The surface that this antibody Fv covers on a phage head-tail adaptor from Clostridium is made of strands and loops, with a short helical stretch at its edge. Its lysines and arginines lie alongside a few aliphatic side chains. The outcomes described here are calculated from the interfaces of predicted structures, and neither structures nor outcomes are measured.

The target sequence is: MRIIDPGEFRNIIEIQREVSGKDEDNRPTLEWKSILEKVRAKVLNVRGEEFFEANGKGFKVAKTFYIRALKSIEITENDRIVFNKIPYNIIYVNDIEERGVYLEIKTEYIK

The starting design is: VH: EVQLVESGGGLVQPGKSLKLSCEASGFTFSDYEMHWVRQAPGRGLESVAYISQNSNTIKYADAVKGRFTVSRDNAKNLLFLQMNILKSEDTAMYYCARNLDVDAYWGQGTMVTVSS VL: DIQMTQSPSSLPASLGDRVTINCQASQDIVDFLNWYQQKPGKAPKLLIYYADNLADGVPSRFSGSGSGRDSSFTISSLESEDIGSYYCQQDFKTLATFGPGTKLEIK

Predicted complex (target, then binder):
Amino acid sequence: MRIIDPGEFRNIIEIQREVSGKDEDNRPTLEWKSILEKVRAKVLNVRGEEFFEANGKGFKVAKTFYIRALKSIEITENDRIVFNKIPYNIIYVNDIEERGVYLEIKTEYIK
Amino acid sequence: EVQLVESGGGLVQPGKSLKLSCEASGFTFSDYEMHWVRQAPGRGLESVAYISQNSNTIKYADAVKGRFTVSRDNAKNLLFLQMNILKSEDTAMYYCARNLDVDAYWGQGTMVTVSS
Amino acid sequence: DIQMTQSPSSLPASLGDRVTINCQASQDIVDFLNWYQQKPGKAPKLLIYYADNLADGVPSRFSGSGSGRDSSFTISSLESEDIGSYYCQQDFKTLATFGPGTKLEIK
């Protein structure tokens, strides 16, 4: 991706983060919370099969998202994207050309 | 050339209904969320309604919930605002807008006056 | 709803002045803060999006900064064509909300 035009970011996604807590019996709980309700993104579908390998594991890429990098919040592989009400696990977050301007986010379907 | 043209404004009595239209051209209408934003004379900007690209998400300002309905026809490049049970405080210039950030574009507005 | 405030509400200034307008949100809105200019009788025009990005065709004398709850907008050297009202606007949550506006006047 050589040049990214923010005018191409026409889709809306939500970004969620799993937050731990405790129930009334002091048992651990996990809940997905929206950390960003509305983020503009460019969405690329795979035209065939795309595989991504990290940490000795292979992943079949469902969608690739491009967003503007945010200054006051960091999005990581522990977060997930919701697009058209379908959640996707984030498997890779790349700061494109290390410029701190755009992120490339590869995802997989939740199994 | 991107264009948004609002129509349907006018003078109406309280309690009556009015339907606003916004016709889009020069861009792929279905790619964009749309907004109705109003401005009372001499006052600031107030969001009225939001509708997503495929109408799956719709939101209203509290002041108009239950009275106003936003809809869109992507095949005809039209955005609508049905305004029922109009009140004098609904008097404003009504703008349609695509997005509100990076590719924002606003129409020139249509004036709605609610007065006895 | 996320409430937005602006200061000052009215700003008389001289040509060539550096002008700053402040905006505060009632909660953290990250970087999702836009700035609009509205000239009398005209529709609003986007100047700055995502706190500090210049919209296409906007002169470089305009700039924005900030994140979280606090943001500011600056005109580095005021020109006569800059007369009008300026609004901050959050786009962190749907429905968007606008600040009350700042009226900029040339002395």

Numbering is sequential along each chain. Binder residues are labelled HC (heavy chain) or LC (light chain), and unlabelled residues belong to the target. The starting design serves as the current lead until a mutant improves on it.

The first mutant combines HC D31P/N99G with LC D31S. HC Asp31 forms a salt bridge with Arg10, HC Asn99 hydrogen-bonds to Arg40, and LC Asp31 to the Lys71 backbone. The prediction is a large loss of binding, with no reliable placement on the target. Removing polar partners from several basic residues at once may be responsible.

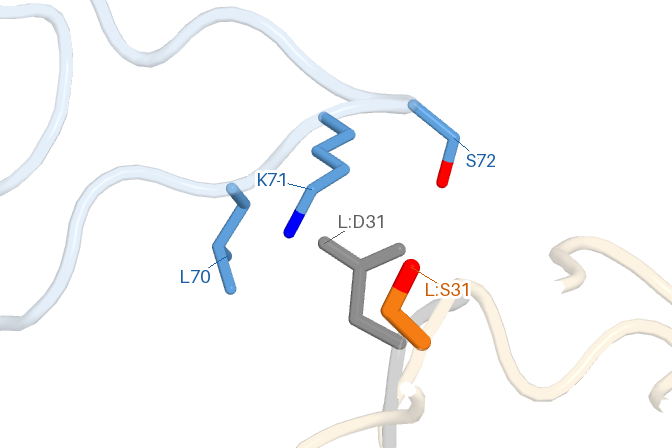
LC D31S, laid onto the earlier pose near Leu70, Lys71 and Ser72, with the old side chain gray, the new one orange and the target blue. These views use one predicted model apiece and draw its polar contacts as dashes; the text goes by what most predictions agree on, which may be fewer bonds.

HC V102E with LC F32N changes a valine resting on Pro6 and a phenylalanine lying against Leu36 and Leu70. This mutant is predicted to be a far worse binder than the current lead. Its position is uncertain, but both substitutions put polar groups against hydrophobic partners, a likely penalty.

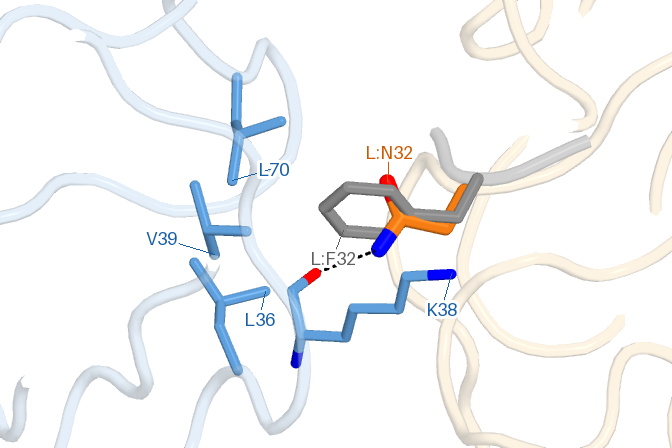
LC F32N beside Leu36, Lys38, Val39 and Leu70.

HC H35E/N99E with LC F92E introduces glutamates where HC His35 grazes Lys38, HC Asn99 bonds to Arg40, and LC Phe92 skims Ile35 through Lys38. The modelled complex seems more loosely bound and has no dependable geometry. Even on a basic surface, added acids may be costly near aliphatic residues or Glu37.

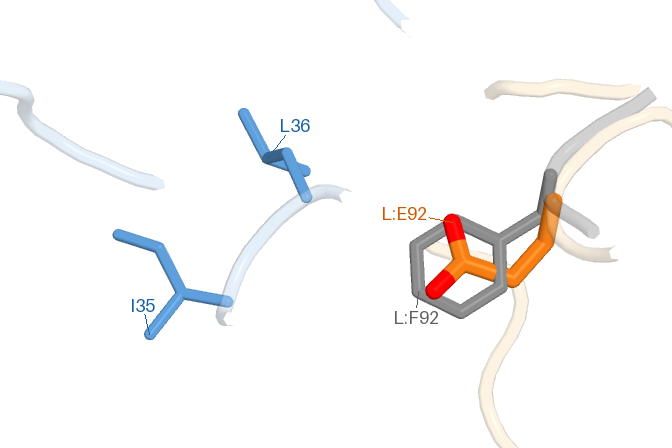
LC F92E on the earlier pose, near Ile35 and Leu36.

LC D31G/T94N replaces the aspartate bonded to the Lys71 backbone and a threonine that just reaches Lys38. Built from the current lead, it is predicted to be much the weaker binder, and its contacts cannot be assigned. Glycine has no side chain to keep the hydrogen bond, though the asparagine could also contribute.

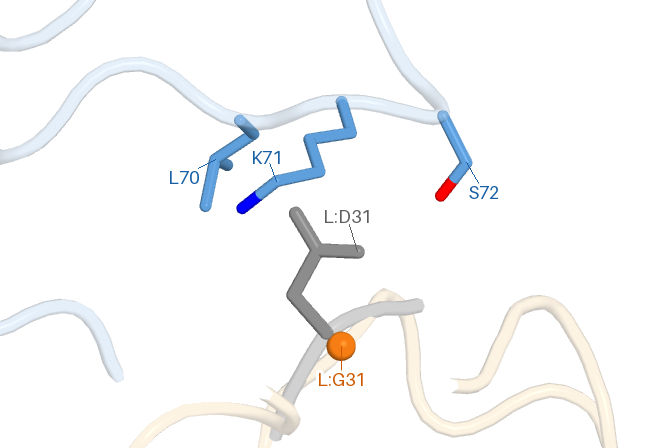
LC D31G on the earlier pose, near Leu70, Lys71 and Ser72.

LC T94Y changes only that threonine at the fringe of Lys38. The computed result is a gain in binding, and the mutant becomes the current lead. The tyrosine lies against Glu37 and Lys38 and makes a backbone hydrogen bond with Glu37, so its ring probably covers surface that threonine cannot reach. Elsewhere, LC Asp31 trades its Lys71 backbone bond for a salt bridge with Arg68, LC Asn53 releases Arg68, and HC Asp31 loses its packing against Arg10.

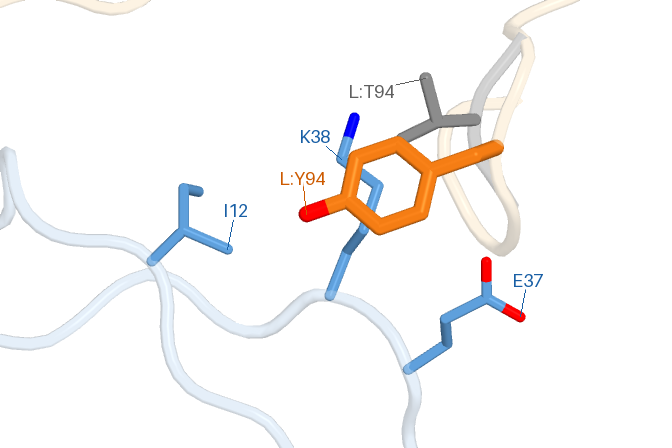
LC T94Y with Ile12, Glu37 and Lys38.

HC L100R with LC Y94W replaces a leucine that brushes Arg40 and the tyrosine covering Glu37 and Lys38. The mutant is expected to bind far worse than the current lead, and no clear arrangement emerges. The new arginine may repel Arg40, or tryptophan may be too bulky for the tyrosine's site.

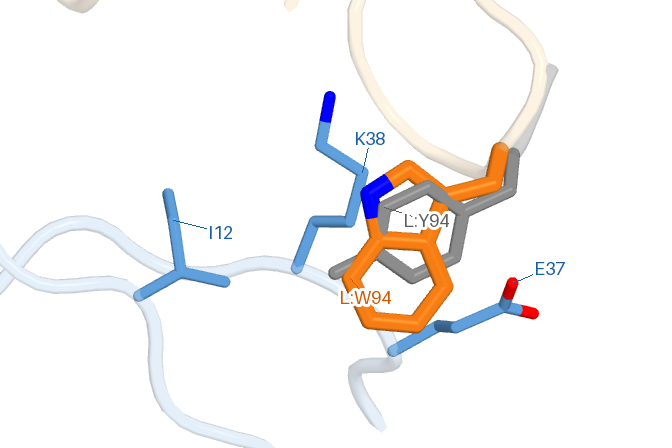
LC Y94W on the earlier pose, near Ile12, Glu37 and Lys38.

HC D103Y with LC F32Y/Y94N alters an aspartate in slight contact with Gly7, the phenylalanine on Leu36 and Leu70, and the same tyrosine. The predicted complex seems much looser, and its orientation is unresolved. Giving up the ring over Glu37 and Lys38 plausibly hurts, although its effect cannot be separated from the others.

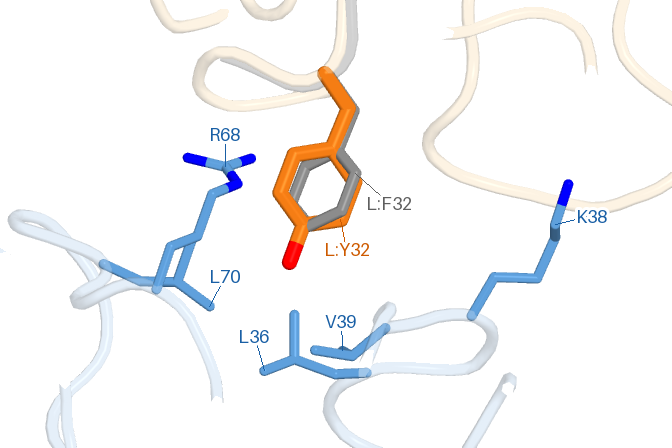
LC F32Y on the earlier pose, among Leu36, Lys38, Val39, Arg68 and Leu70.

HC Y32F/V102I changes a tyrosine that lies along Arg10 and hydrogen-bonds to it, and a valine that now only grazes Arg40. Against the current lead, this is the stronger binder in the model, and both substitutions are carried forward. HC Phe32 keeps the packing without the hydrogen bond, while HC Ile102 reaches Pro6. The extra hydrophobic contact may outweigh the lost bond, but neither substitution is tested alone.

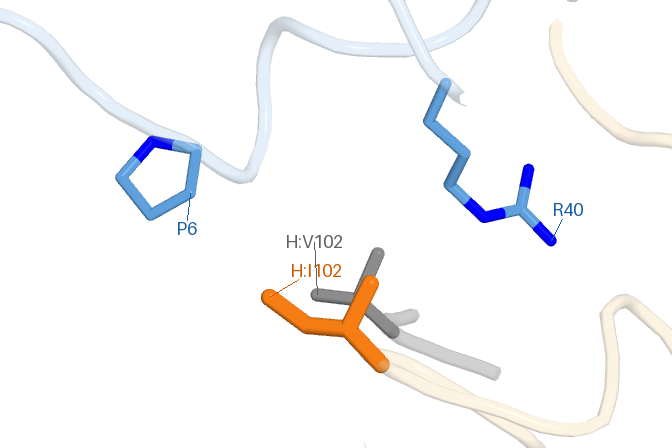
HC V102I with Pro6 and Arg40.

HC D101F with LC D31Q removes the aspartates that form salt bridges with Arg40 and Arg68, respectively, the latter also touching Lys71. A large loss is predicted, and the Fv finds no well-defined position. Neither replacement is charged, which suggests that at least one of these ion pairs matters.

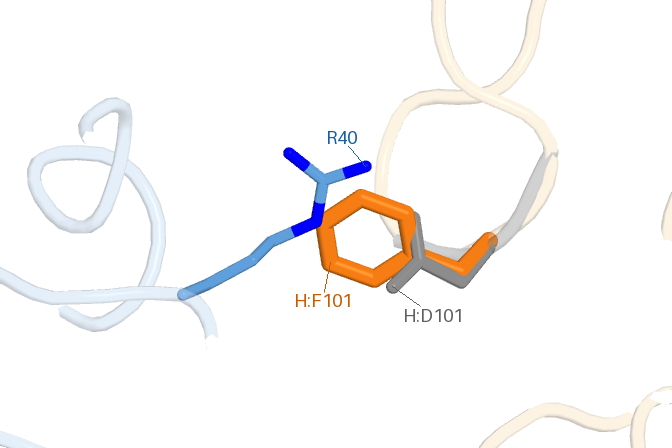
HC D101F on the earlier pose, beside Arg40.

HC N99E with LC F32Y revisits the asparagine bonded to Arg40 and the ring on Leu36 and Leu70. The mutant is computed to bind worse than the current lead. HC Glu99 does form a salt bridge with Arg40, and HC Asp103 gains one with Arg10, but LC Tyr32 keeps only Leu70. The bridges from HC Asp31 to Arg10 and HC Glu33 to Lys38 disappear, as does the contact of HC Ile102 with Pro6. The new ion pairs apparently fail to repay this disruption.

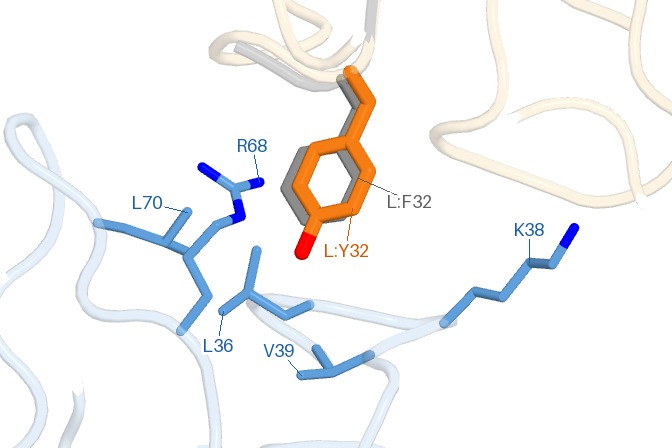
LC F32Y among Leu36, Lys38, Val39, Arg68 and Leu70.

HC D31E/M34F/S52N lengthens the acid that lies against Arg10 and pairs with it, and changes two residues with no consistent target contact. The modelled complex seems more tightly bound, making this mutant the current lead. HC Glu31 keeps the salt bridge without the packing, HC Phe34 and HC Asn52 still make no stable contact, and HC Thr57 gains a hydrogen bond to Lys85. A subtle reshaping of the loops is possible, but the contacts do not single out a cause.

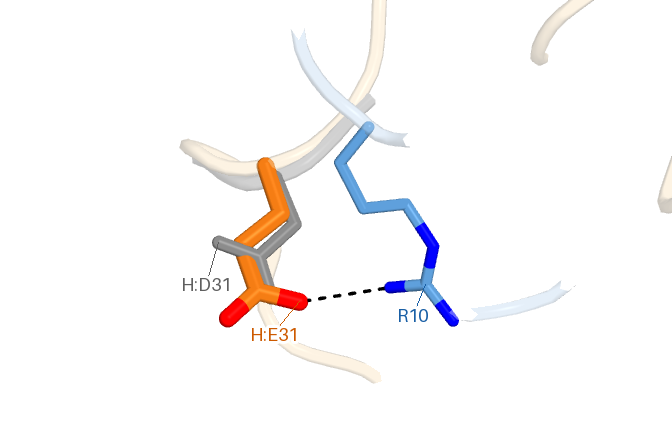
HC D31E beside Arg10.

HC Y50N/D103P with LC F32A replaces a tyrosine resting on Lys38, an aspartate at the edge of Gly7 and Arg10, and the phenylalanine on Leu36 and Leu70. It is predicted to be by far the weaker binder, with no trustworthy placement. Losing both rings probably leaves gaps, and proline may distort the third HC loop.

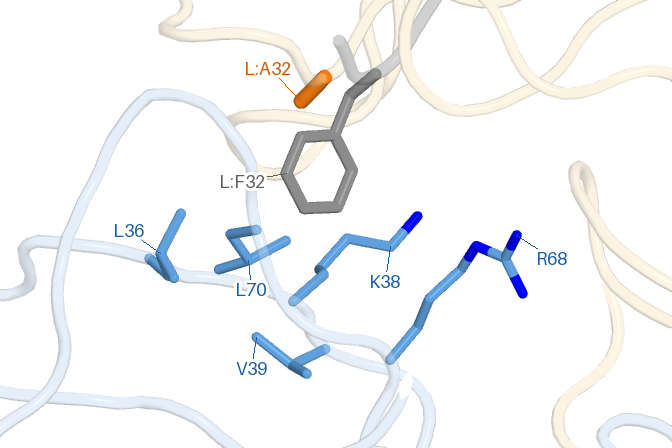
LC F32A among Leu36, Lys38, Val39, Arg68 and Leu70.

HC Q53K/L100W with LC K93N changes a glutamine bonded to the Arg10 backbone, the leucine near Arg40, and a lysine lying against Glu37. The calculation gives a large loss and leaves the contacts undetermined. Positive charge near Arg10, crowding near Arg40 and a shorter reach toward Glu37 are all possible causes.

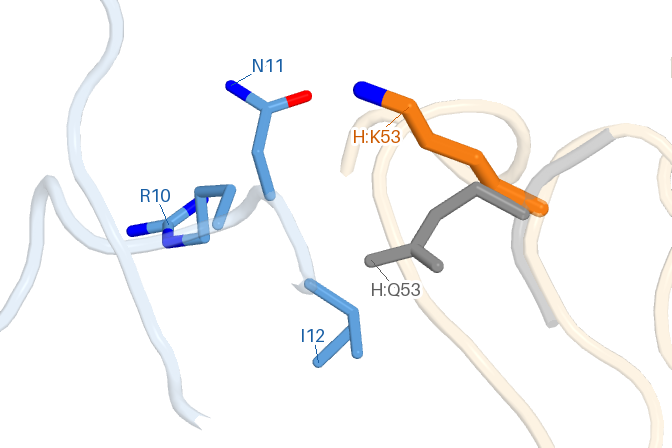
HC Q53K on the earlier pose, near Arg10, Asn11 and Ile12.

HC E31Y/N56W replaces the glutamate paired with Arg10 and an asparagine that hydrogen-bonds to Asn84 and, through a backbone bond, to Lys85. This mutant is predicted to bind far worse than the current lead. The new rings touch the same partners but lose those polar interactions. HC Asn54 and HC Thr57 also lose their bonds to Asn84 and Lys85, and HC Phe32 leaves Arg10, although LC Asp31 regains the Lys71 backbone. Aromatic bulk seems a poor substitute for this polar network.

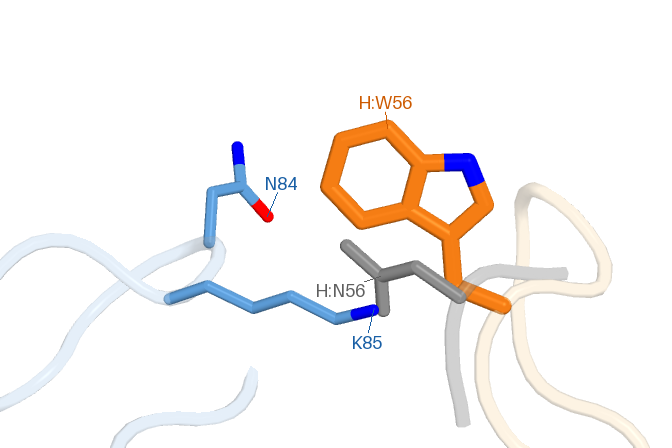
HC N56W with Asn84 and Lys85.

LC D91S removes an aspartate that sits against Lys38 and forms a salt bridge with it. The predicted complex seems far more loosely bound and cannot be positioned reliably. Because the substitution is made alone, the loss belongs to this position, probably because serine lacks both the charge and the reach to hold Lys38.

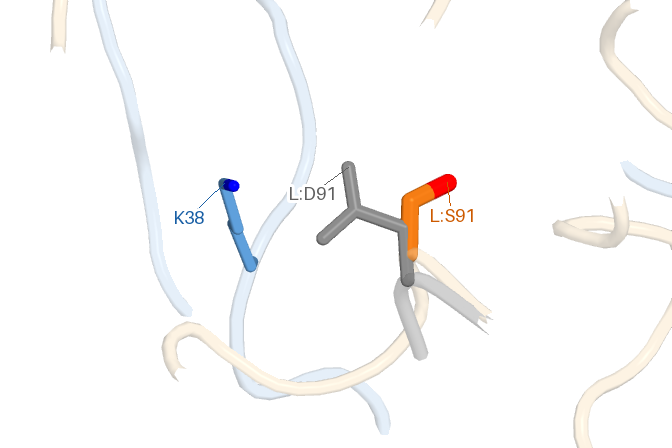
LC D91S on the earlier pose, beside Lys38.

The best design overall carries HC D31E/Y32F/M34F/S52N/V102I and LC T94Y. It has a confidently modelled interface and is predicted to bind far better than the starting design.

Its sequence is: VH: EVQLVESGGGLVQPGKSLKLSCEASGFTFSEFEFHWVRQAPGRGLESVAYINQNSNTIKYADAVKGRFTVSRDNAKNLLFLQMNILKSEDTAMYYCARNLDIDAYWGQGTMVTVSS VL: DIQMTQSPSSLPASLGDRVTINCQASQDIVDFLNWYQQKPGKAPKLLIYYADNLADGVPSRFSGSGSGRDSSFTISSLESEDIGSYYCQQDFKYLATFGPGTKLEIK

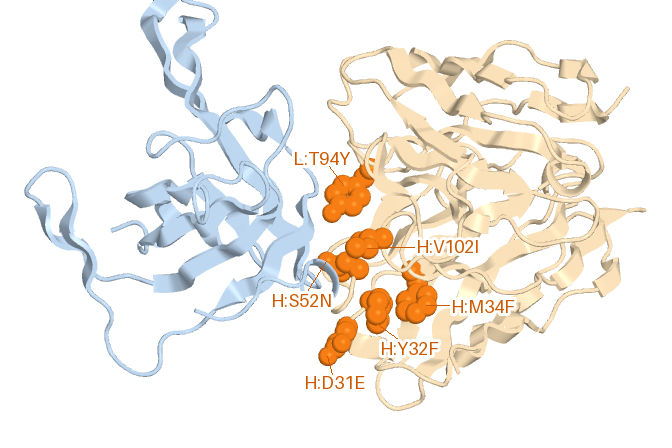
The final complex, with the target pale blue, the binder pale orange and side chains that differ from the start as orange spheres.

Against this target, the predictions favor well-placed acids facing the basic residues: HC Glu31 for Arg10, HC Glu33 for Lys38 and Arg40, HC Asp101 for Arg40, LC Asp31 for Arg68, LC Asp52 for Lys71 and LC Asp91 for Lys38. They also favor LC Tyr94 over Glu37 and Lys38, LC Phe32 on Leu36 and Leu70, HC Ile102 on Pro6, and small polar side chains at HC 54, 56 and 57 for Asn84 and Lys85. The evidence is most direct for LC Asp91 and LC Tyr94, since the other positions are changed only in combination or not at all. The predictions discourage neutralizing paired acids, shrinking the aromatic contacts or making them polar, introducing positive charge near the arginines, and adding acids or bulky rings where they would disturb existing hydrogen bonds.